Minibinder design against an Ideonella sakaiensis carrier domain-containing protein

The target is a carrier domain-containing protein from Ideonella sakaiensis.

Target sequence: METARAWLDRVAEEDFGAGLAGLPEDAKLRDHGLDSLDVLELTMAVEDAFGCEIDDAEVGDIDNVTVGRMLDLLERHAGLRRA

Starting binder sequence: SMEETLEEVLEEARALPPDADGAEARRERRPPMLAGARYAQRLRELIAEAEAAGDEERAAEVQRELDQVQSLRGQIYGILAPLFKEALRELLAQ

Predicted starting complex, target first:
């Protein structure tokens, strides 16, 4: 089973062309090729892949979502090891 | 065109029956929504190129297209992703 980091890096690259590999957890997705609508789509990809529901309270300020925030969601909802 | 594709997705989303499975509806429409995301990214690249060339008229032209694409994406997500409606409403009201 992929780690949360591997899943995130792969999907960001495959679905959005965004390179997140090697970024620190406090890196904002918006600074690395994923605008707020892309972050929403990415969140829905997590829901689809793992059969879960994530609402806006869990995402928080969508303009400031970080790599670490996405890893938190994946750990919580998909049960993946973080890294 | 990407606008026509997204307009069709929006029409389909608006026509969904009230008992439609939300997760399935989103899954079925992911390919055109991802194409829209990639297109928006390409438009940003074109804006940056126009700005670097000092071509303000071209940059404004591409910005208007980007605004339309983003508006369509936002409207579609407002229907297909109801758990995010509040965040989308604030984002689109900017």
């Amino acid at each position: 089973m992929e780690t949360a980091r591997a899943w995130l890096d792969r999907v960001a690259e495959e679905d959005f062309g965004a390179g997140l590999a090697g970024l620190p957890e406090d890196a904002k997705l918006r600074d690395h090729g994923l605008d707020s609508l892309d972050v929403l789509e990415l969140t829905m990809a997590v829901e689809d892949a793992f059969g879960c529901e994530i609402d806006d309270a869990e995402v928080g300020d969508i303009d400031n979502v970080t790599v670490g925030r996405m890893l938190d969601l994946l750990e919580r909802h998909a049960g993946l090891r973080r890294a | 065109s990407m606008e026509e594709t997204l307009e069709e997705v929006l029409e389909e989303a608006r026509a969904l029956p009230p008992d439609a499975d939300g997760a399935e509806a989103r899954r079925e429409r992911r390919p055109p929504m991802l194409a829209g995301a990639r297109y928006a990214q390409r438009l940003r690249e074109l804006i940056a190129e126009a700005e670097a060339a000092g071509d303000e008229e071209r940059a404004a032209e591409v910005q208007r297209e980007l605004d339309q694409v983003q508006s369509l994406r936002g409207q579609i997500y407002g229907i297909l992703a109801p758990l995010f409606k509040e965040a989308l409403r604030e984002l689109l009201a900017q």

All structures and binding effects described here are computed predictions, and none is a measurement.

As a variant of the starting design, Glu86Leu is predicted to be a far weaker binder. Glu86, on the binder's third helix, only grazes target Asp56, and with leucine no reliable complex is modelled. So slight a contact does not explain the loss. The starting design remains the current lead.

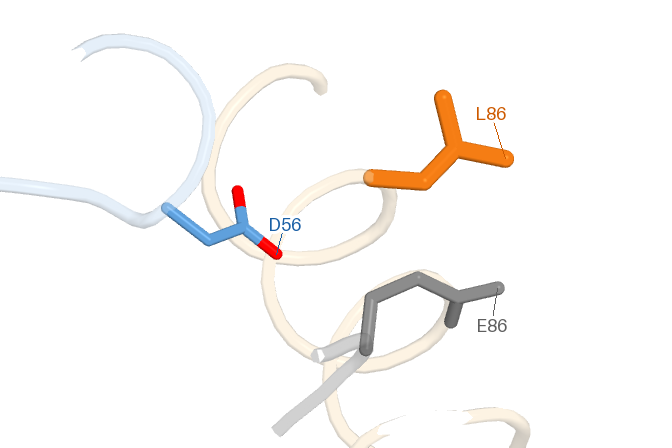
Glu86Leu laid onto the earlier pose beside target Asp56, with the old side chain in gray, the new one in orange and target residues in blue. In every panel, a dashed line is a polar contact in that particular model; the text counts only contacts that most of the models share.

The predicted effect of Leu34Trp on binding is strongly negative. Leu34, on the binder's second helix, sits against target Asp15, Phe16 and Glu41. The variant has no dependable pose, possibly because the indole ring is too bulky for that space. Leucine stays.

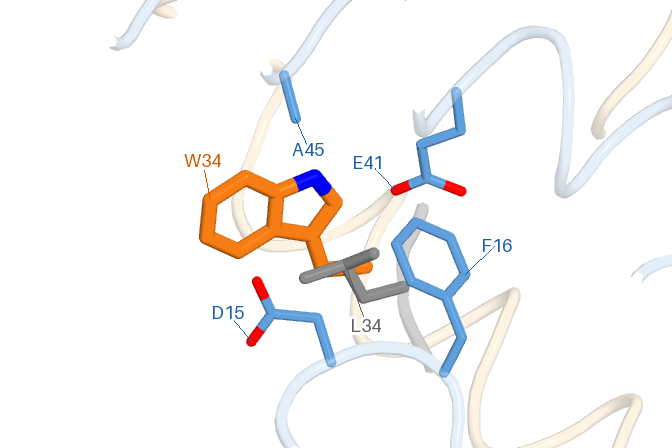
Leu34Trp with target Asp15, Phe16, Glu41 and Ala45.

Set against the current lead, Ala37Pro shows far inferior modelled binding. Binder Ala37 rests on target Phe16, and with proline the complex cannot be placed with confidence. Proline lacks a backbone NH and probably distorts the second helix where it meets the target. The mutation is dropped.

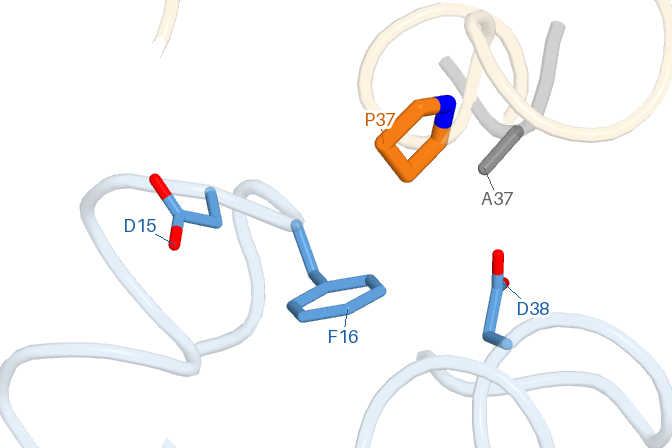
Ala37Pro with target Asp15, Phe16 and Asp38.

Given Arg73Phe, the binder is expected to bind much worse. Arg73, on the third helix, forms salt bridges with target Asp35 and Asp38 and leans on Leu37. Phenylalanine could suit the leucine but cannot pair with either acid, which may be why no convincing pose emerges. Arginine is kept.

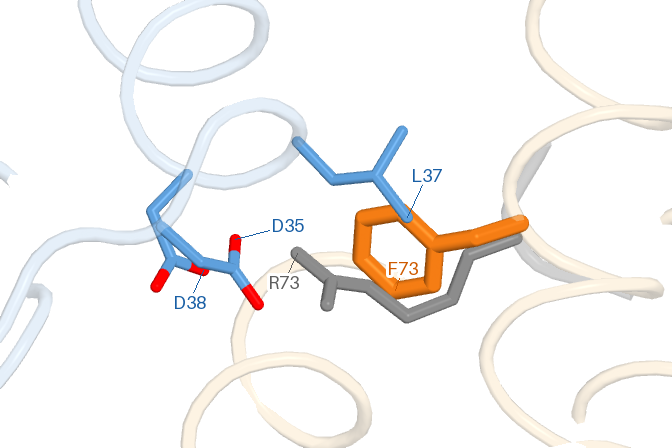
Arg73Phe laid onto the earlier pose, with target Asp35, Leu37 and Asp38.

With Arg38Tyr, predicted target engagement is greatly reduced. Binder Arg38 hydrogen-bonds to the backbone of target Glu14 and Asp15 and lies against Asp15 and Phe16. The variant yields no trustworthy complex, plausibly because a stiff, neutral ring cannot replace a flexible, positive donor at this acidic site. The lead is unchanged.

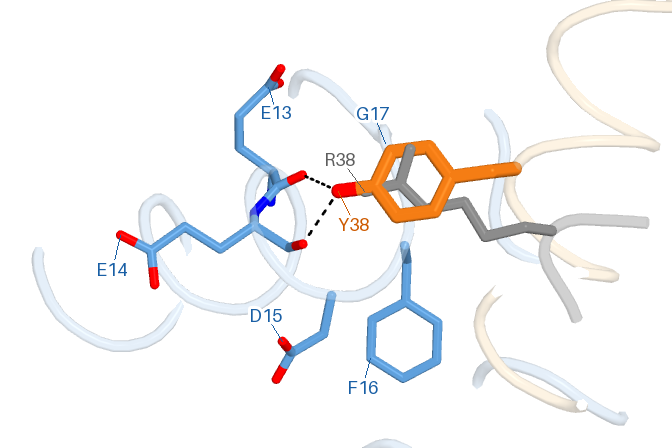
Arg38Tyr with target residues Glu13 through Gly17.

The Gln41Arg variant is predicted to engage the target more strongly than the current lead. Gln41, on the binder's second helix, only brushes target Phe16, Gly17 and Gly33. Arginine hydrogen-bonds to the Gly17 backbone and contacts Ala18, and the backbone of binder Glu86 gains a hydrogen bond to target Asp56. Firmer contact with the target's loop may account for the gain. This variant becomes the current lead.

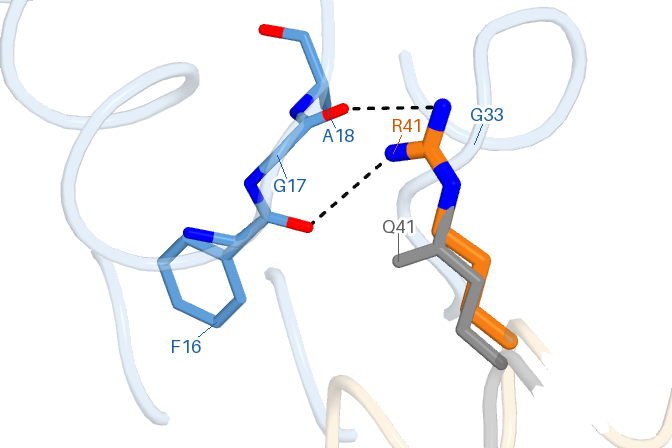
Gln41Arg with target Phe16, Gly17, Ala18 and Gly33.

As a variant of this lead, Arg26Tyr is a stronger binder in the prediction. In the lead, binder Arg26 touches only target Met44. Tyrosine spreads across Glu41, Met44 and Asp48 and hydrogen-bonds to Glu41, so its ring and hydroxyl seem suited to a methionine surrounded by acids.

The pose also shifts. Binder Ala81 reaches target Met44, and binder Phe84 picks up Met44 and Glu47, while binder Leu83 loses target Glu53, Asp55 and a backbone hydrogen bond with Asp56. The gain may reflect this rearrangement as well as the ring itself. The current lead now carries Arg26Tyr and Gln41Arg.

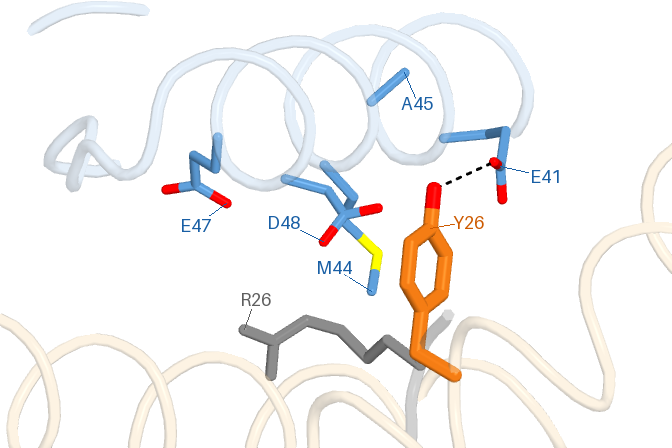
Arg26Tyr with target Glu41, Met44, Ala45, Glu47 and Asp48.

The computed effect of Arg41Asn is about neutral. Binder Arg41 now touches target Gly17 and Gly33, with a hydrogen bond to the Gly17 backbone. Asparagine keeps the Gly33 contact and bonds to that backbone instead, while binder Leu88 gains target Cys52 and Glu53. Arginine's length and charge appear dispensable here, though the lead retains it.

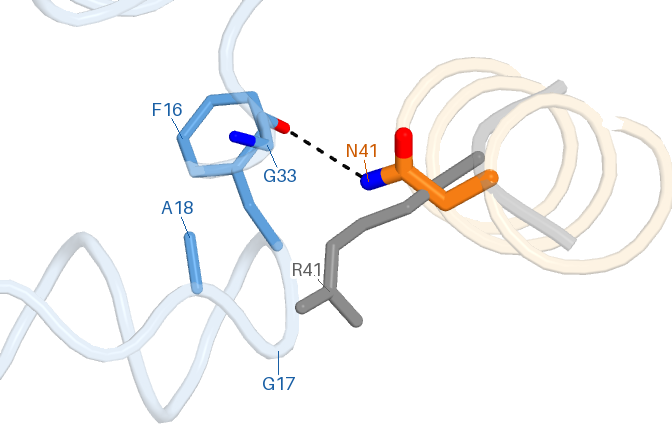
Arg41Asn with target Phe16, Gly17, Ala18 and Gly33.

Compared with the current lead, Glu86Arg has essentially indistinguishable predicted binding. Neither side chain holds a lasting contact with the target, which fits the tolerance of a charge reversal. Leucine was tried here before the pose shifted, and its effect remains unexplained. Glutamate stays.

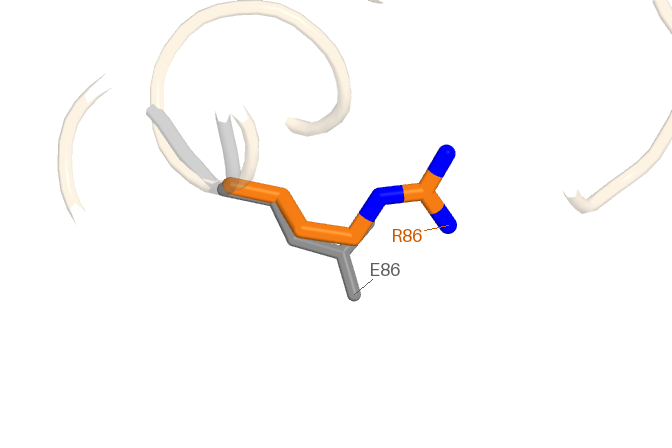
Glu86Arg, with no target residue near enough to draw.

If the binder is given Leu88Val, it will likely bind much as before. Leu88, late in the third helix, touches target Glu47, whereas valine touches Glu53. One nonpolar contact with a glutamate replaces another, apparently an even trade. The mutation is not adopted.

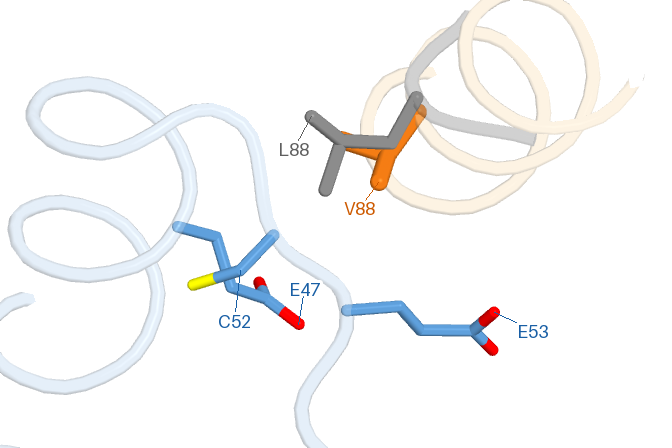
Leu88Val with target Glu47, Cys52 and Glu53.

Modelled engagement with Leu92Ile is comparable to that of the current lead. Leu92, near the binder's C-terminus, skims the target loop at Gly51, Cys52 and Glu53. Isoleucine settles more firmly on Cys52 and Glu53, but this contact is probably too peripheral to matter. Leucine is retained.

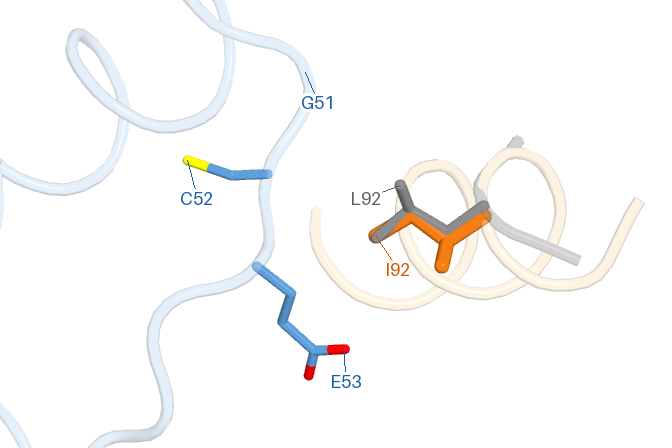
Leu92Ile with target Gly51, Cys52 and Glu53.

The Leu88Asn variant is expected to engage the target about as strongly as the current lead. Asparagine exchanges leucine's contact with target Glu47 for a hydrogen bond to the Cys52 backbone, and binder Lys85 moves its packing from target Glu53 to Glu47. Together with valine, this suggests that position 88 accepts polar and nonpolar residues alike. The lead stands.

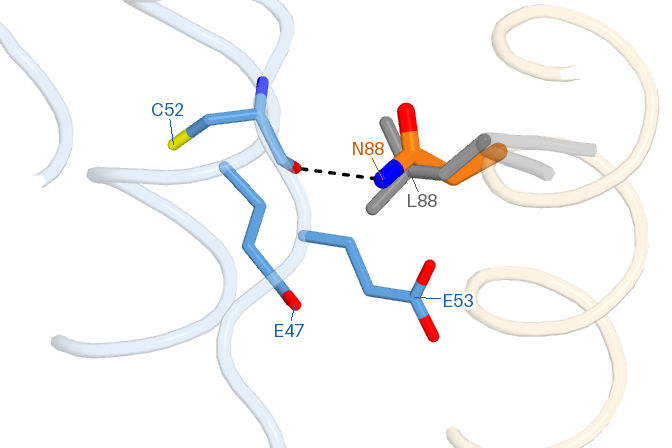
Leu88Asn with target Glu47, Cys52 and Glu53.

Tyr77Met is predicted to be a roughly equally effective binder. Tyr77, on the third helix, covers target Leu37, Leu40, Glu41 and Met44 and hydrogen-bonds to Glu41. Methionine loses Leu37 and the hydrogen bond but keeps the rest. Binder Tyr26 also loses target Asp48, and binder Arg30 and Leu34 lose a salt bridge and a contact, respectively, with target Glu41. The tolerance suggests that covering the nonpolar patch matters more than the hydroxyl. Tyrosine is kept.

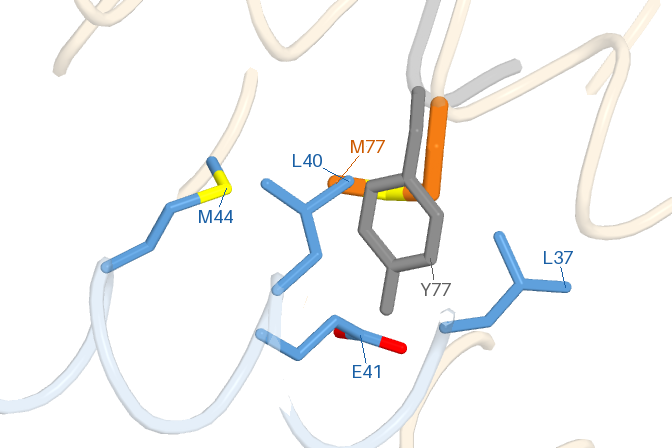
Tyr77Met with target Leu37, Leu40, Glu41 and Met44.

The effect of Gly74Ile on modelled binding is roughly neutral. Binder Gly74 hardly reaches target Leu37, while isoleucine makes a hydrophobic contact with it. Binder Arg73 and Tyr77 already flank that leucine, so extra cover may add little. Glycine stays.

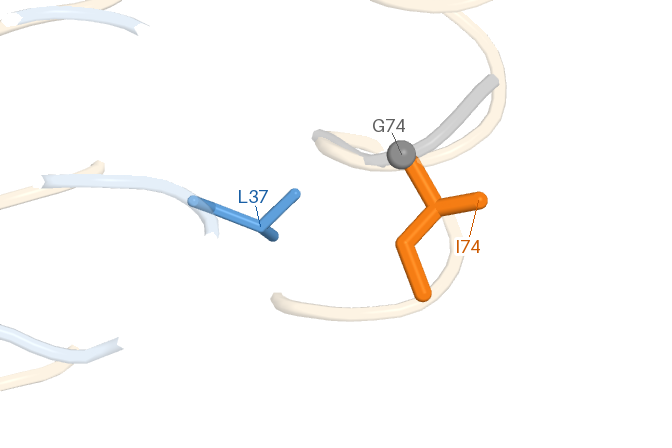
Gly74Ile with target Leu37.

Set against the current lead, Arg89His shows much the same computed binding. Binder Arg89 lies along target Glu53 and forms a salt bridge with it. Histidine keeps the contact and offers a hydrogen bond, which appears sufficient at this edge. The mutation is not carried forward.

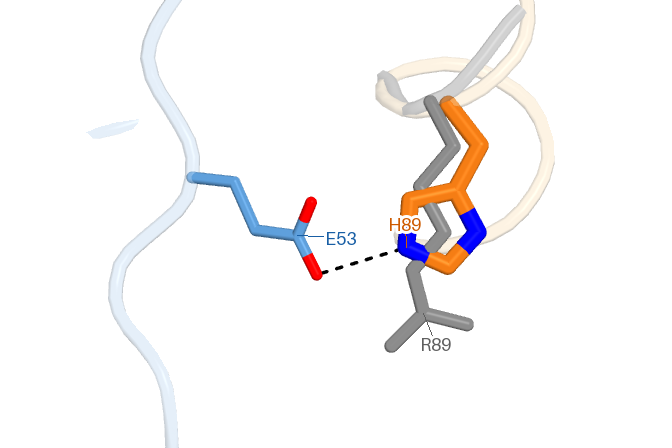
Arg89His with target Glu53.

With Phe84Tyr, the binder will likely bind about as well as the current lead. Both rings sit against target Met44, Glu47 and Asp48, and the hydroxyl adds hydrogen bonds to the side chain and backbone of Asp48. Binder Leu88 gains target Cys52 and Glu53, but binder Tyr77 loses target Met44. These changes may cancel, or the new bonds may merely replace bonds to water. Phenylalanine remains.

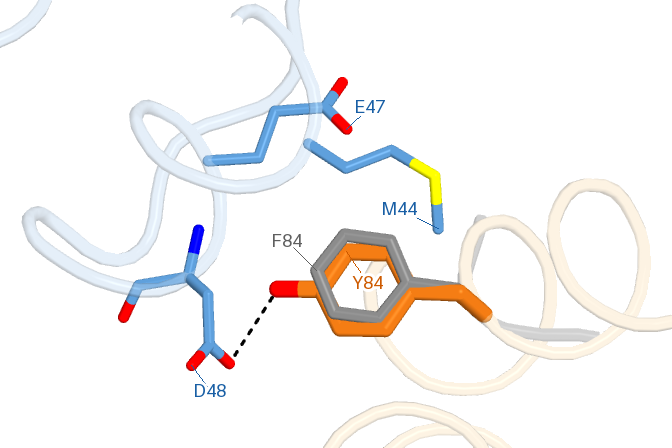
Phe84Tyr with target Met44, Glu47 and Asp48.

Predicted engagement with Arg41Met is comparable to the current lead's. Methionine gives up arginine's contact and hydrogen bond with target Gly17 and rests on Phe16 and Gly33. Since arginine, asparagine and methionine all serve, steady contact with this region seems more important than a particular bond or charge. Arginine is retained.

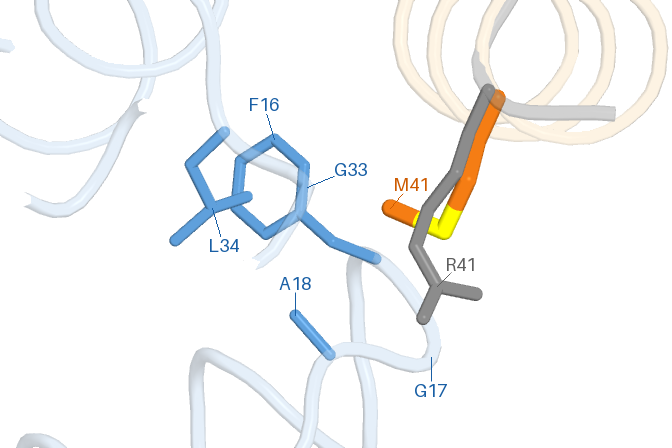
Arg41Met with target Phe16, Gly17, Ala18, Gly33 and Leu34.

The best design overall carries Arg26Tyr and Gln41Arg. It is predicted to bind far better than the starting design, with a confidently modelled interface.

Final binder sequence: SMEETLEEVLEEARALPPDADGAEAYRERRPPMLAGARYARRLRELIAEAEAAGDEERAAEVQRELDQVQSLRGQIYGILAPLFKEALRELLAQ

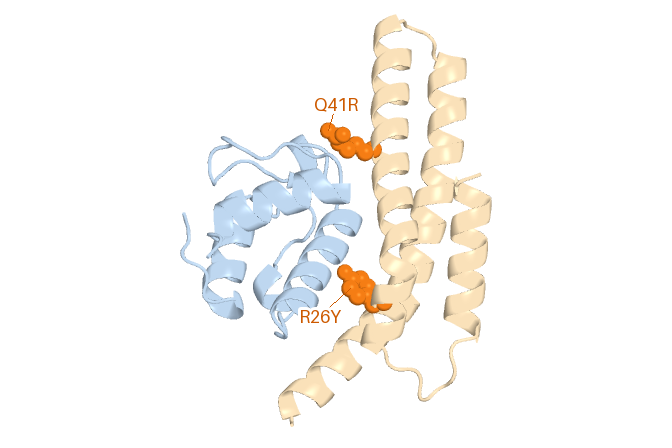
The final complex, with the target in pale blue, the binder in pale orange and side chains that differ from the start as orange spheres.

The predictions favor a binder that covers the target's nonpolar patches and meets the surrounding acids with positive side chains. Binder Tyr26, Tyr77, Ala81 and Phe84 gather around target Met44, with tyrosine preferred to arginine at position 26, methionine tolerated at 77 and either phenylalanine or tyrosine at 84. Target Phe16 is met by compact Leu34 and Ala37 from the binder, alongside Arg38, which bonds to the target backbone. Binder position 41 appears to need steady contact near target Gly17 and Gly33, whether polar or not.

Binder Arg73 pairs with target Asp35 and Asp38. Binder Arg27, Arg30, Arg44 and Lys85 supply further salt bridges, though none is varied here. The mutations tried at binder positions 74, 88, 89 and 92 make little predicted difference. Judging from the starting design, the predictions disfavor tryptophan at 34, proline at 37, aromatic replacements for Arg38 and Arg73 and, for reasons the contacts do not reveal, leucine at 86.